The target was the saccharopine dehydrogenase NADP binding domain-containing protein from Fusarium.

Target sequence: MIDIVLLGATGYTGRLCASYMAQVLPGNVSWAIAGRSESKLQALHKELQLEEPKCTVYALDLASDEAISELVKTSRVIVNTIGPYATTCGTAVIRACAENGTDYVDW

Starting binder sequence: GRPYVNVYRAVREDGRPVLRLIASTDGRPASARRRFAREIADHLPPELRERVRREVEEREEDEDEDVPALPAGNMRDILAALVAAVEYLLAN

This is the structural model for those sequences.
Amino acid sequence: MIDIVLLGATGYTGRLCASYMAQVLPGNVSWAIAGRSESKLQALHKELQLEEPKCTVYALDLASDEAISELVKTSRVIVNTIGPYATTCGTAVIRACAENGTDYVDW
Amino acid sequence: GRPYVNVYRAVREDGRPVLRLIASTDGRPASARRRFAREIADHLPPELRERVRREVEEREEDEDEDVPALPAGNMRDILAALVAAVEYLLAN
Repeated sequence: MIDIVLLGATGYTGRLCASYMAQVLPGNVSWAIAGRSESKLQALHKELQLEEPKCTVYALDLASDEAISELVKTSRVIVNTIGPYATTCGTAVIRACAENGTDYVDW
Repeated sequence: GRPYVNVYRAVREDGRPVLRLIASTDGRPASARRRFAREIADHLPPELRERVRREVEEREEDEDEDVPALPAGNMRDILAALVAAVEYLLAN
């Protein structure tokens, strides 16, 4: 169970969130940076000098409802920084959060 | 106005799983972000409430002085509101 999953972490908004979270989240709060590209996520993880197990990398296929549901089930709160207005993945994330009882924040 | 931060709680209404909008803020005006953070703080456990209130007071002072090195100074208030919202959800 992960306290916070930051979805879209390698985008412009997501990177700002990740950098701020790295600076301010207390040590007892676990989180993950999540998105499509494992290589970009690993690069961000290294750039921000993040450390496991507090912050992990989670790459997933955002076109897969099953992958989204699996991510959401592992999460207490999803922070979605992928543009919710124009993406079908945003709808799938919202639906999965409601169905699994996972709280949701977007920007 | 944009951008917005929207905070949802997963609940059941008449047996249906839905996301209920708890709070929303226009993330651009600093006063709106601070008000949102203070409103969230009123619903937090005492320890977290005091921390959020202290952070909001420090940001008001930072606006009058040099801001500590955060990656996007002009985005600091919206990032603080987003993190406060997440901490609120974790506490409830």

Every structure and outcome here reflects a computed view of the interface, not a laboratory measurement.

## Variant 1

Binder tyrosine 8 was changed to glutamate and isoleucine 78 to tyrosine. Tyr8, in the first strand, lay against target Tyr104 and hydrogen-bonded to its backbone; Ile78, in the third helix, touched target Trp107. Predicted binding was greatly enhanced, and this became the working design.

Glu8 kept the Tyr104 contacts, though near the like-charged target Asp106. Tyr78 met Trp107, perhaps offering a broader aromatic surface, but neither edit was tested alone. Binder Ala85 gained contact with target Val105, while binder Val5 and Val7 lost their contacts.

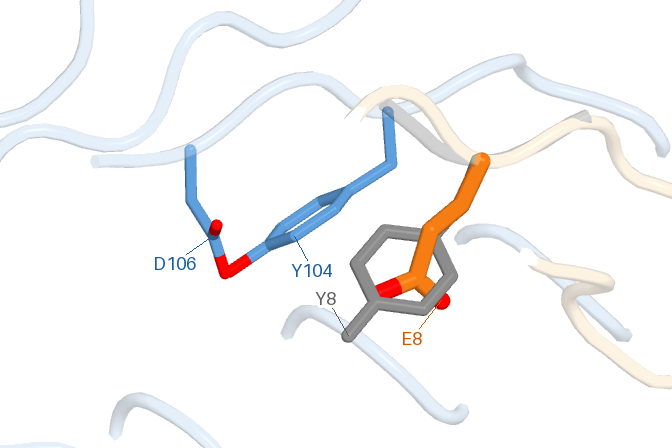
Tyrosine 8 to glutamate beside target Tyr104 and Asp106, with the old side chain gray, the new one orange and target residues blue. Each close-up shows one of several predicted models, with close polar atoms joined by dashes; the text follows the consensus of the predictions, so the two can differ.

## Variant 2

Proline 3, a binder loop residue touching target Trp107, was changed to valine, and glutamate 8, beside target Tyr104, to tyrosine. The edits rendered the binder far less potent in the prediction.

Both new residues kept those contacts, but binder Ala85 lost target Val105. Removing the like charge near target Asp106 was evidently not enough to improve the design.

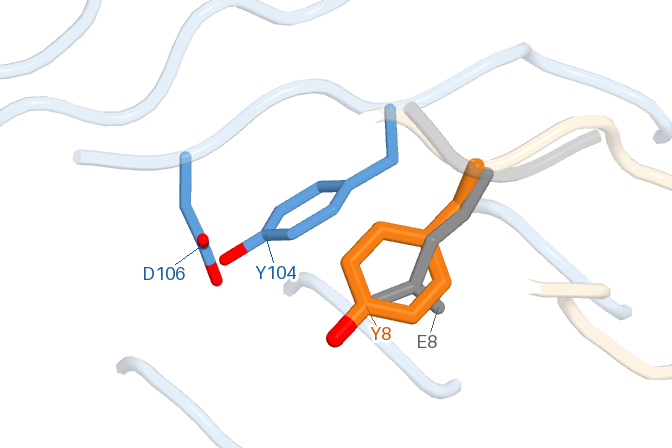
Glutamate 8 to tyrosine, with target Tyr104 and Asp106.

## Variant 3

Glutamate 8 to tyrosine, beside target Tyr104, was paired with histidine 43 to phenylalanine, at a first-helix position with no stable target contact. Modelled binding trailed that of the working design by far.

Phe43 stayed off the interface, Tyr8 held Tyr104, and binder Ala85 again lost target Val105. The contacts did little to explain so large a decline.

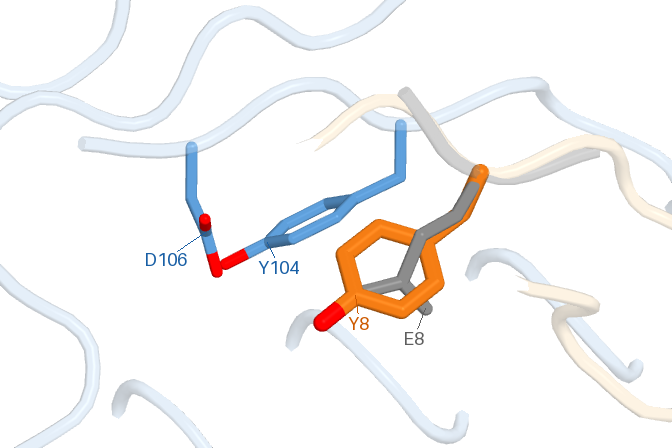
Glutamate 8 to tyrosine near target Tyr104 and Asp106.

## Variant 4

Here glutamate 8 to tyrosine was examined with leucine 21 to arginine. Glu8 adjoined target Tyr104, whereas Leu21, in the second strand, had no lasting target contact. Predicted binding was sharply diminished.

Arg21 also stayed clear of the target. Binder Val5 gained target Trp107, and binder Val7 and Leu82 gained target Val105, while binder Pro3 and Ala85 lost their contacts. The shared Tyr8 may have been unfavorable in this background, but it always had a companion edit.

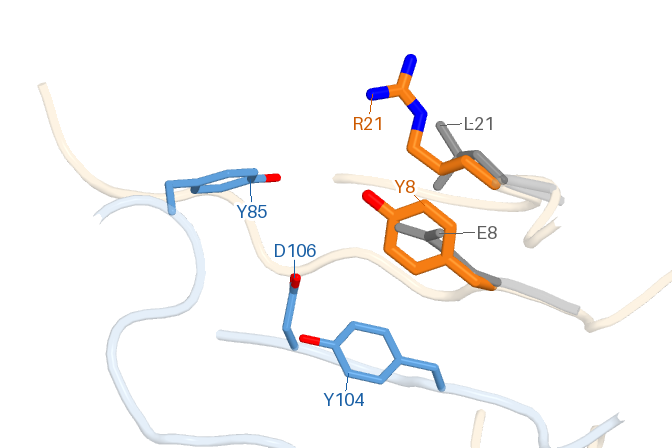
Glutamate 8 to tyrosine and leucine 21 to arginine, with target Tyr85, Tyr104 and Asp106.

## Variant 5

Proline 3, against target Trp107, was changed to valine, and alanine 81, in the third helix without a regular target contact, to isoleucine. This left the binder much less potent, as modelled.

The binder could not be placed reliably, so its contacts were unknown. Losing proline's rigidity or adding bulk to the helix may have been responsible.

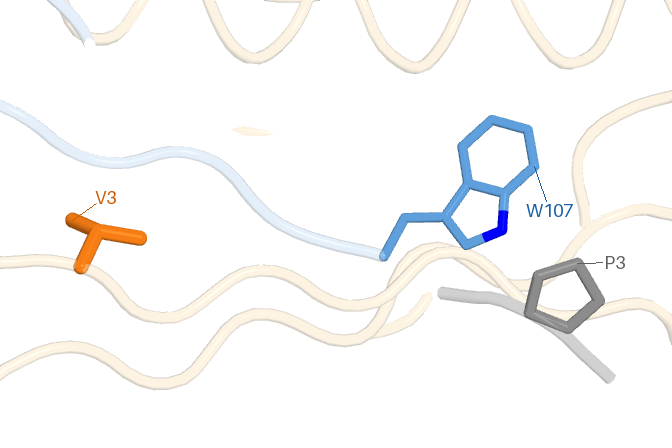
Proline 3 to valine, overlaid on the working design's pose beside target Trp107.

## Variant 6

The edits were tyrosine 4 to tryptophan, alanine 10 to isoleucine and leucine 89 to arginine. Loop residue Tyr4 grazed target Asp106 and Trp107. Ala10 touched target Gly101 and hydrogen-bonded through its backbone to target Asp103, while helical Leu89 contacted target Val77 and Asp103. Predicted binding fell far behind that of the working design.

No dependable arrangement emerged. Isoleucine may have crowded the target loop, or arginine suited the nonpolar Val77 poorly.

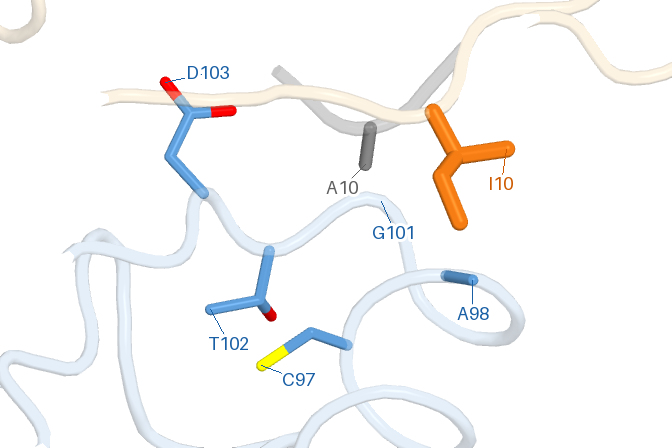
Alanine 10 to isoleucine, with target Gly101, Thr102 and Asp103.

## Variant 7

Alanine 10 to glutamate, leucine 82 to valine and glutamate 87 to aspartate were examined together. Ala10 adjoined target Gly101 and Asp103; in the third helix, Leu82 touched target Val79 and Trp107, and Glu87 brushed target Pro26. Computed binding was greatly diminished.

The binder's position was uncertain. Glu10 could have repelled Asp103, and both valine and aspartate favor helices less than the residues they replaced.

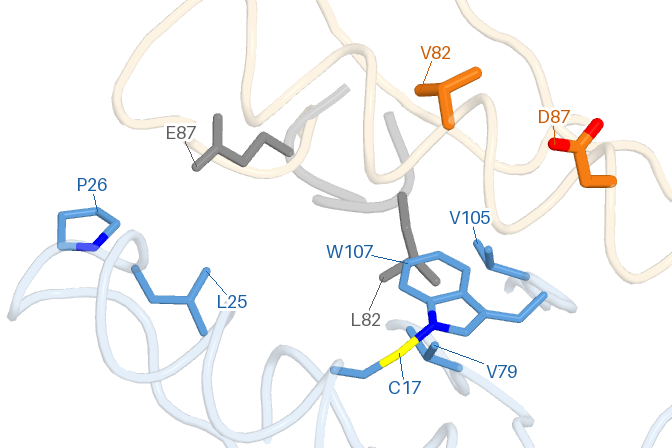
Leucine 82 to valine and glutamate 87 to aspartate, with target Pro26, Val79 and Trp107.

## Variant 8

Alanine 85, against target Val105, was changed to isoleucine, and leucine 89, against target Val77 and Asp103, to aspartate. The pair made the binder far less potent in the prediction.

No trustworthy complex resulted. Isoleucine might have overfilled a tight space, while aspartate would have exchanged nonpolar packing for a negative charge near Asp103.

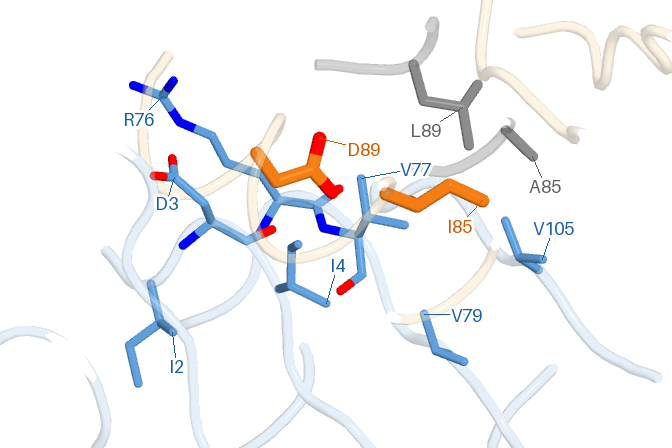
Leucine 89 to aspartate and alanine 85 to isoleucine, overlaid on the working design's pose near target Val77 and Val105.

## Variant 9

This variant combined glutamate 8 to aspartate, leucine 79 to isoleucine and leucine 90 to arginine. Glu8 lay on target Tyr104. In the third helix, Leu79 nestled among target Leu16, Cys17, Tyr20 and Trp107, and Leu90 met target Asp3, Ile4, Arg76 and Val77. Expected binding trailed the working design's badly.

The placement was unresolved. Aspartate is a poor strand former, and Arg90 might have repelled Arg76, though no cause was isolated.

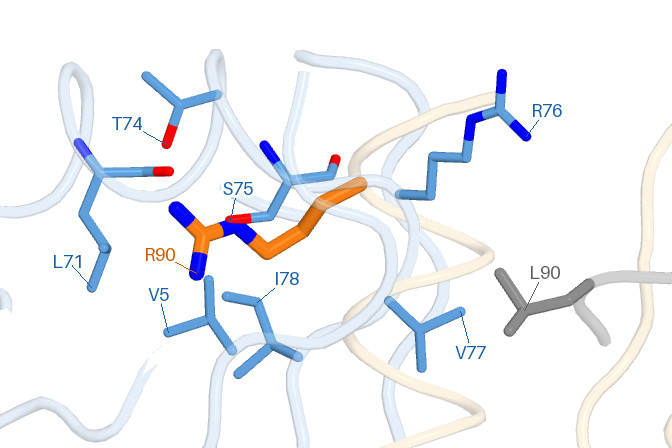
Leucine 90 to arginine, overlaid on the working design's pose near target Arg76 and Val77.

## Variant 10

Here valine 18 to phenylalanine was examined with leucine 79 to isoleucine. Val18, in the second strand, skimmed target Ala98; Leu79 sat between target Leu16, Cys17, Tyr20 and Trp107. Predicted binding dropped steeply.

Again no position was credible. Isoleucine branches closer to the backbone than leucine and may have fitted this site poorly, although Phe18 could also have contributed.

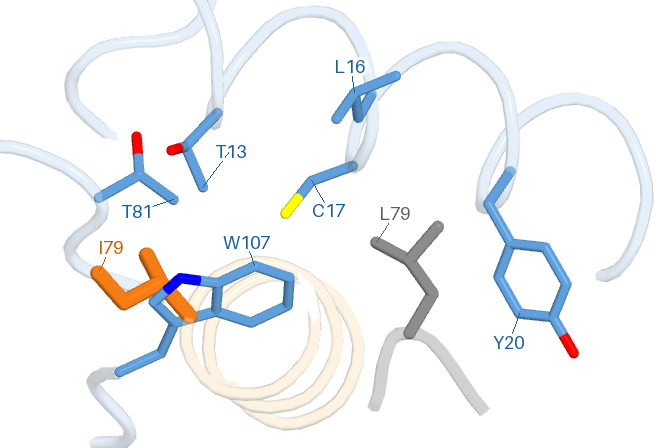
Leucine 79 to isoleucine, overlaid on the working design's pose among target Leu16, Cys17, Tyr20 and Trp107.

## Variant 11

Glutamate 8, backbone-paired with target Tyr104, was changed to proline, and valine 18, at the fringe of target Ala98, to alanine. These edits rendered the modelled binder much less potent.

It found no well-defined placement. Proline lacks a backbone amide hydrogen and probably disrupted the strand pairing.

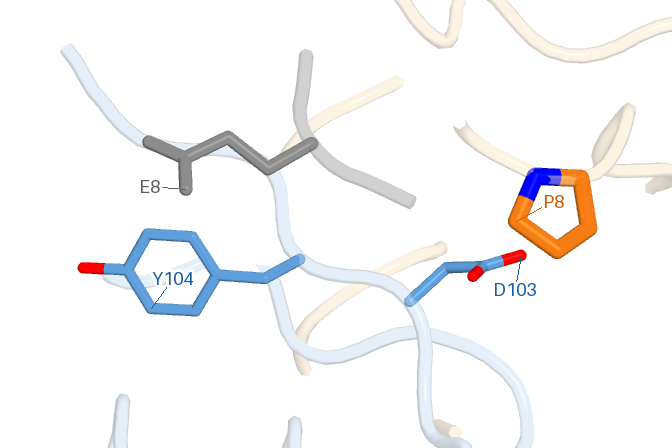
Glutamate 8 to proline, overlaid on the working design's pose beside target Asp103 and Tyr104.

## Variant 12

Leucine 79, contacting target Leu16, Cys17, Tyr20 and Trp107, was changed to proline, and alanine 80, lightly touching Tyr20, to serine. Predicted binding lagged far behind the working design's.

The complex was too uncertain to interpret. Proline likely distorted the helix while removing leucine's nonpolar packing.

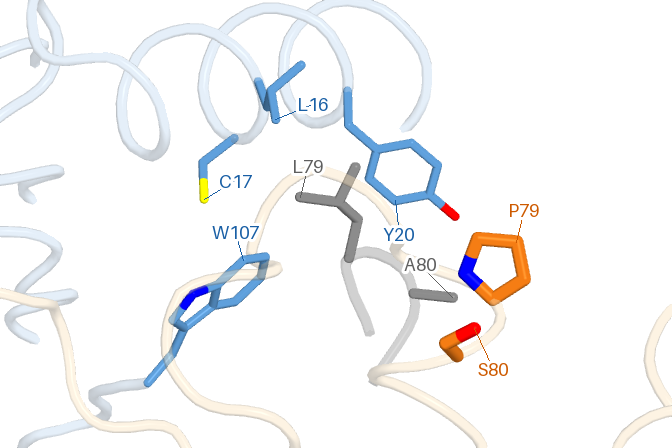
Leucine 79 to proline and alanine 80 to serine, overlaid on the working design's pose near target Leu16, Tyr20 and Trp107.

## Variant 13

Glutamate 8 to tyrosine, leucine 82 to serine and glutamate 87 to arginine were examined together. Glu8 touched target Tyr104, Leu82 target Val79 and Trp107, and Glu87, marginally, target Pro26. Predicted binding was enhanced, and this became the working design, retaining Tyr78.

Tyr8 kept the Tyr104 contacts. Ser82 gave up Val79 but both touched and hydrogen-bonded to Trp107, while Arg87 made no persistent contact. Binder Val5 gained target Trp107, binder Ala80 target Tyr20, and binder Val83 target Met21. The small serine may have let the helix settle closer. Because Tyr8 had also appeared in weaker variants, the other edits plausibly mattered, though neither was isolated.

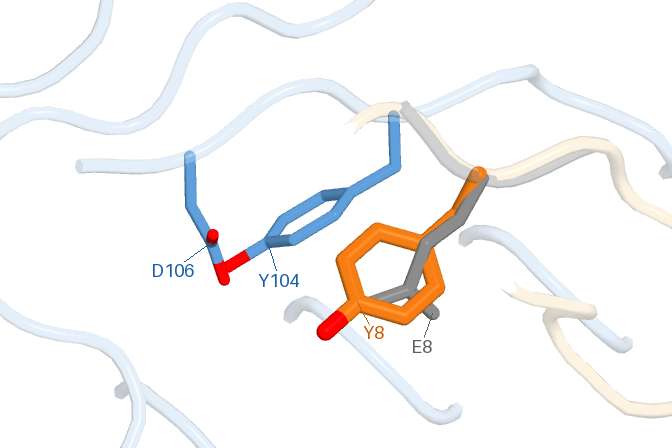
Glutamate 8 to tyrosine, shown with target Tyr104 and Asp106.

## Variant 14

Arginine 9, a first-strand residue salt-bridged to target Asp103, was changed to lysine, and alanine 80, against target Tyr20, to leucine. The edits left the binder far less potent by prediction.

Lys9 preserved the bridge, but Leu80 only grazed Tyr20. Binder Val83 lost target Met21, binder Val86 lost target Val77, and binder Pro3 lost target Trp107, although binder Val7 gained target Val105. The bulkier leucine may have nudged the helix away.

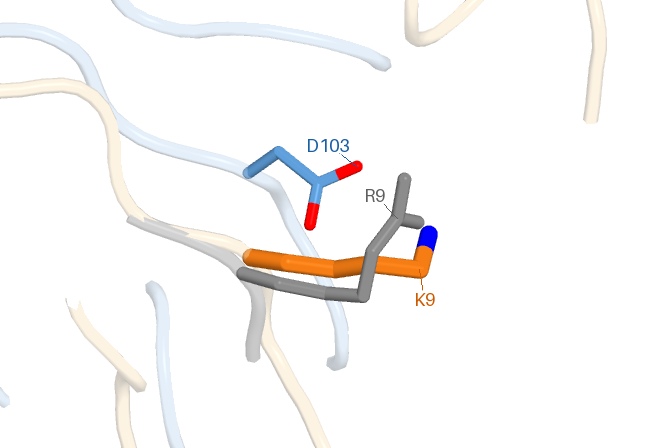
Arginine 9 to lysine beside target Asp103.

## Variant 15

Tyrosine 8, on target Tyr104, was changed to isoleucine, and leucine 89, on target Val77 and Asp103, to asparagine. Computed binding fell well short of the working design's.

The binder had no convincing orientation. As with arginine and aspartate, a polar residue at 89 may have sacrificed packing against Val77, though Ile8 could have shared the blame.

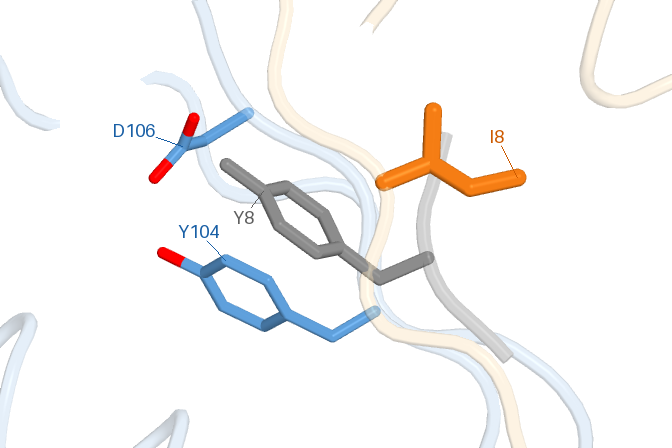
Tyrosine 8 to isoleucine, with target Tyr104 and Asp106.

## Variant 16

Here valine 5 to lysine was examined with alanine 10 to methionine. Loop residue Val5 touched target Trp107; Ala10 lay against target Gly101 and Thr102, its backbone bonded to target Asp103. Predicted binding was strongly diminished.

No reliable placement was found. Every larger residue tried at 10 accompanied a decline, suggesting limited room, but Lys5 might also have weakened the Trp107 contact.

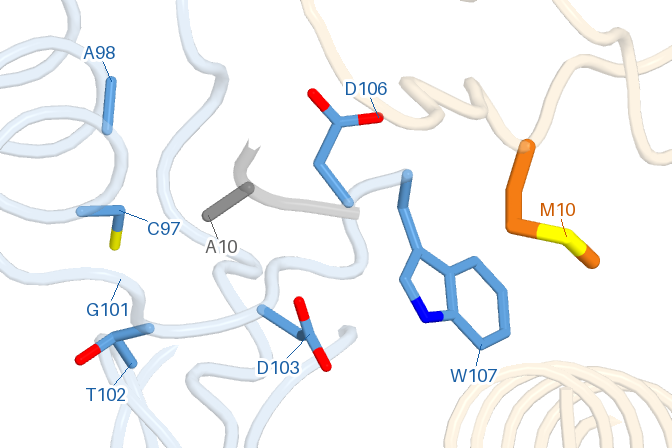
Alanine 10 to methionine, overlaid on the working design's pose near target Gly101, Thr102 and Asp103.

## The final design

Variant 13 was the best overall, with a confidently modelled interface and predicted binding far above the starting design's. Its net edits were isoleucine 78 to tyrosine, leucine 82 to serine and glutamate 87 to arginine.

Final binder sequence: GRPYVNVYRAVREDGRPVLRLIASTDGRPASARRRFAREIADHLPPELRERVRREVEEREEDEDEDVPALPAGNMRDYLAASVAAVRYLLAN

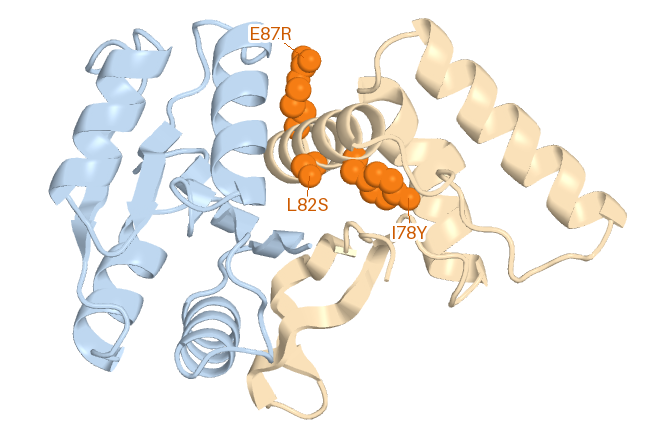
The final complex, with the target pale blue, the binder pale orange and side chains differing from the start as orange spheres.

The predictions favored a binder strand paired through Asn6 and Tyr8 with target Asp106 and Tyr104, followed by Arg9 bridging to target Asp103 and a small Ala10 against the target loop. Nonpolar binder Pro17 and Leu19 covered the target helix around Ala98.

Around target Trp107, they favored binder Pro3, Val5, Met75, an aromatic Tyr78 and a small, hydrogen-bonding Ser82. The rest of the third helix was best served by nonpolar residues: Leu79 and Val83 near target Tyr20, Val86, Leu89 and Leu90 around target Val77, and compact alanines at 80 and 85.

They disfavored proline within the paired strand or this helix, larger residues at binder positions 10, 80 and 85, isoleucine at 79, and polar residues at 89 and 90. Since every variant combined edits, these preferences remained inferences.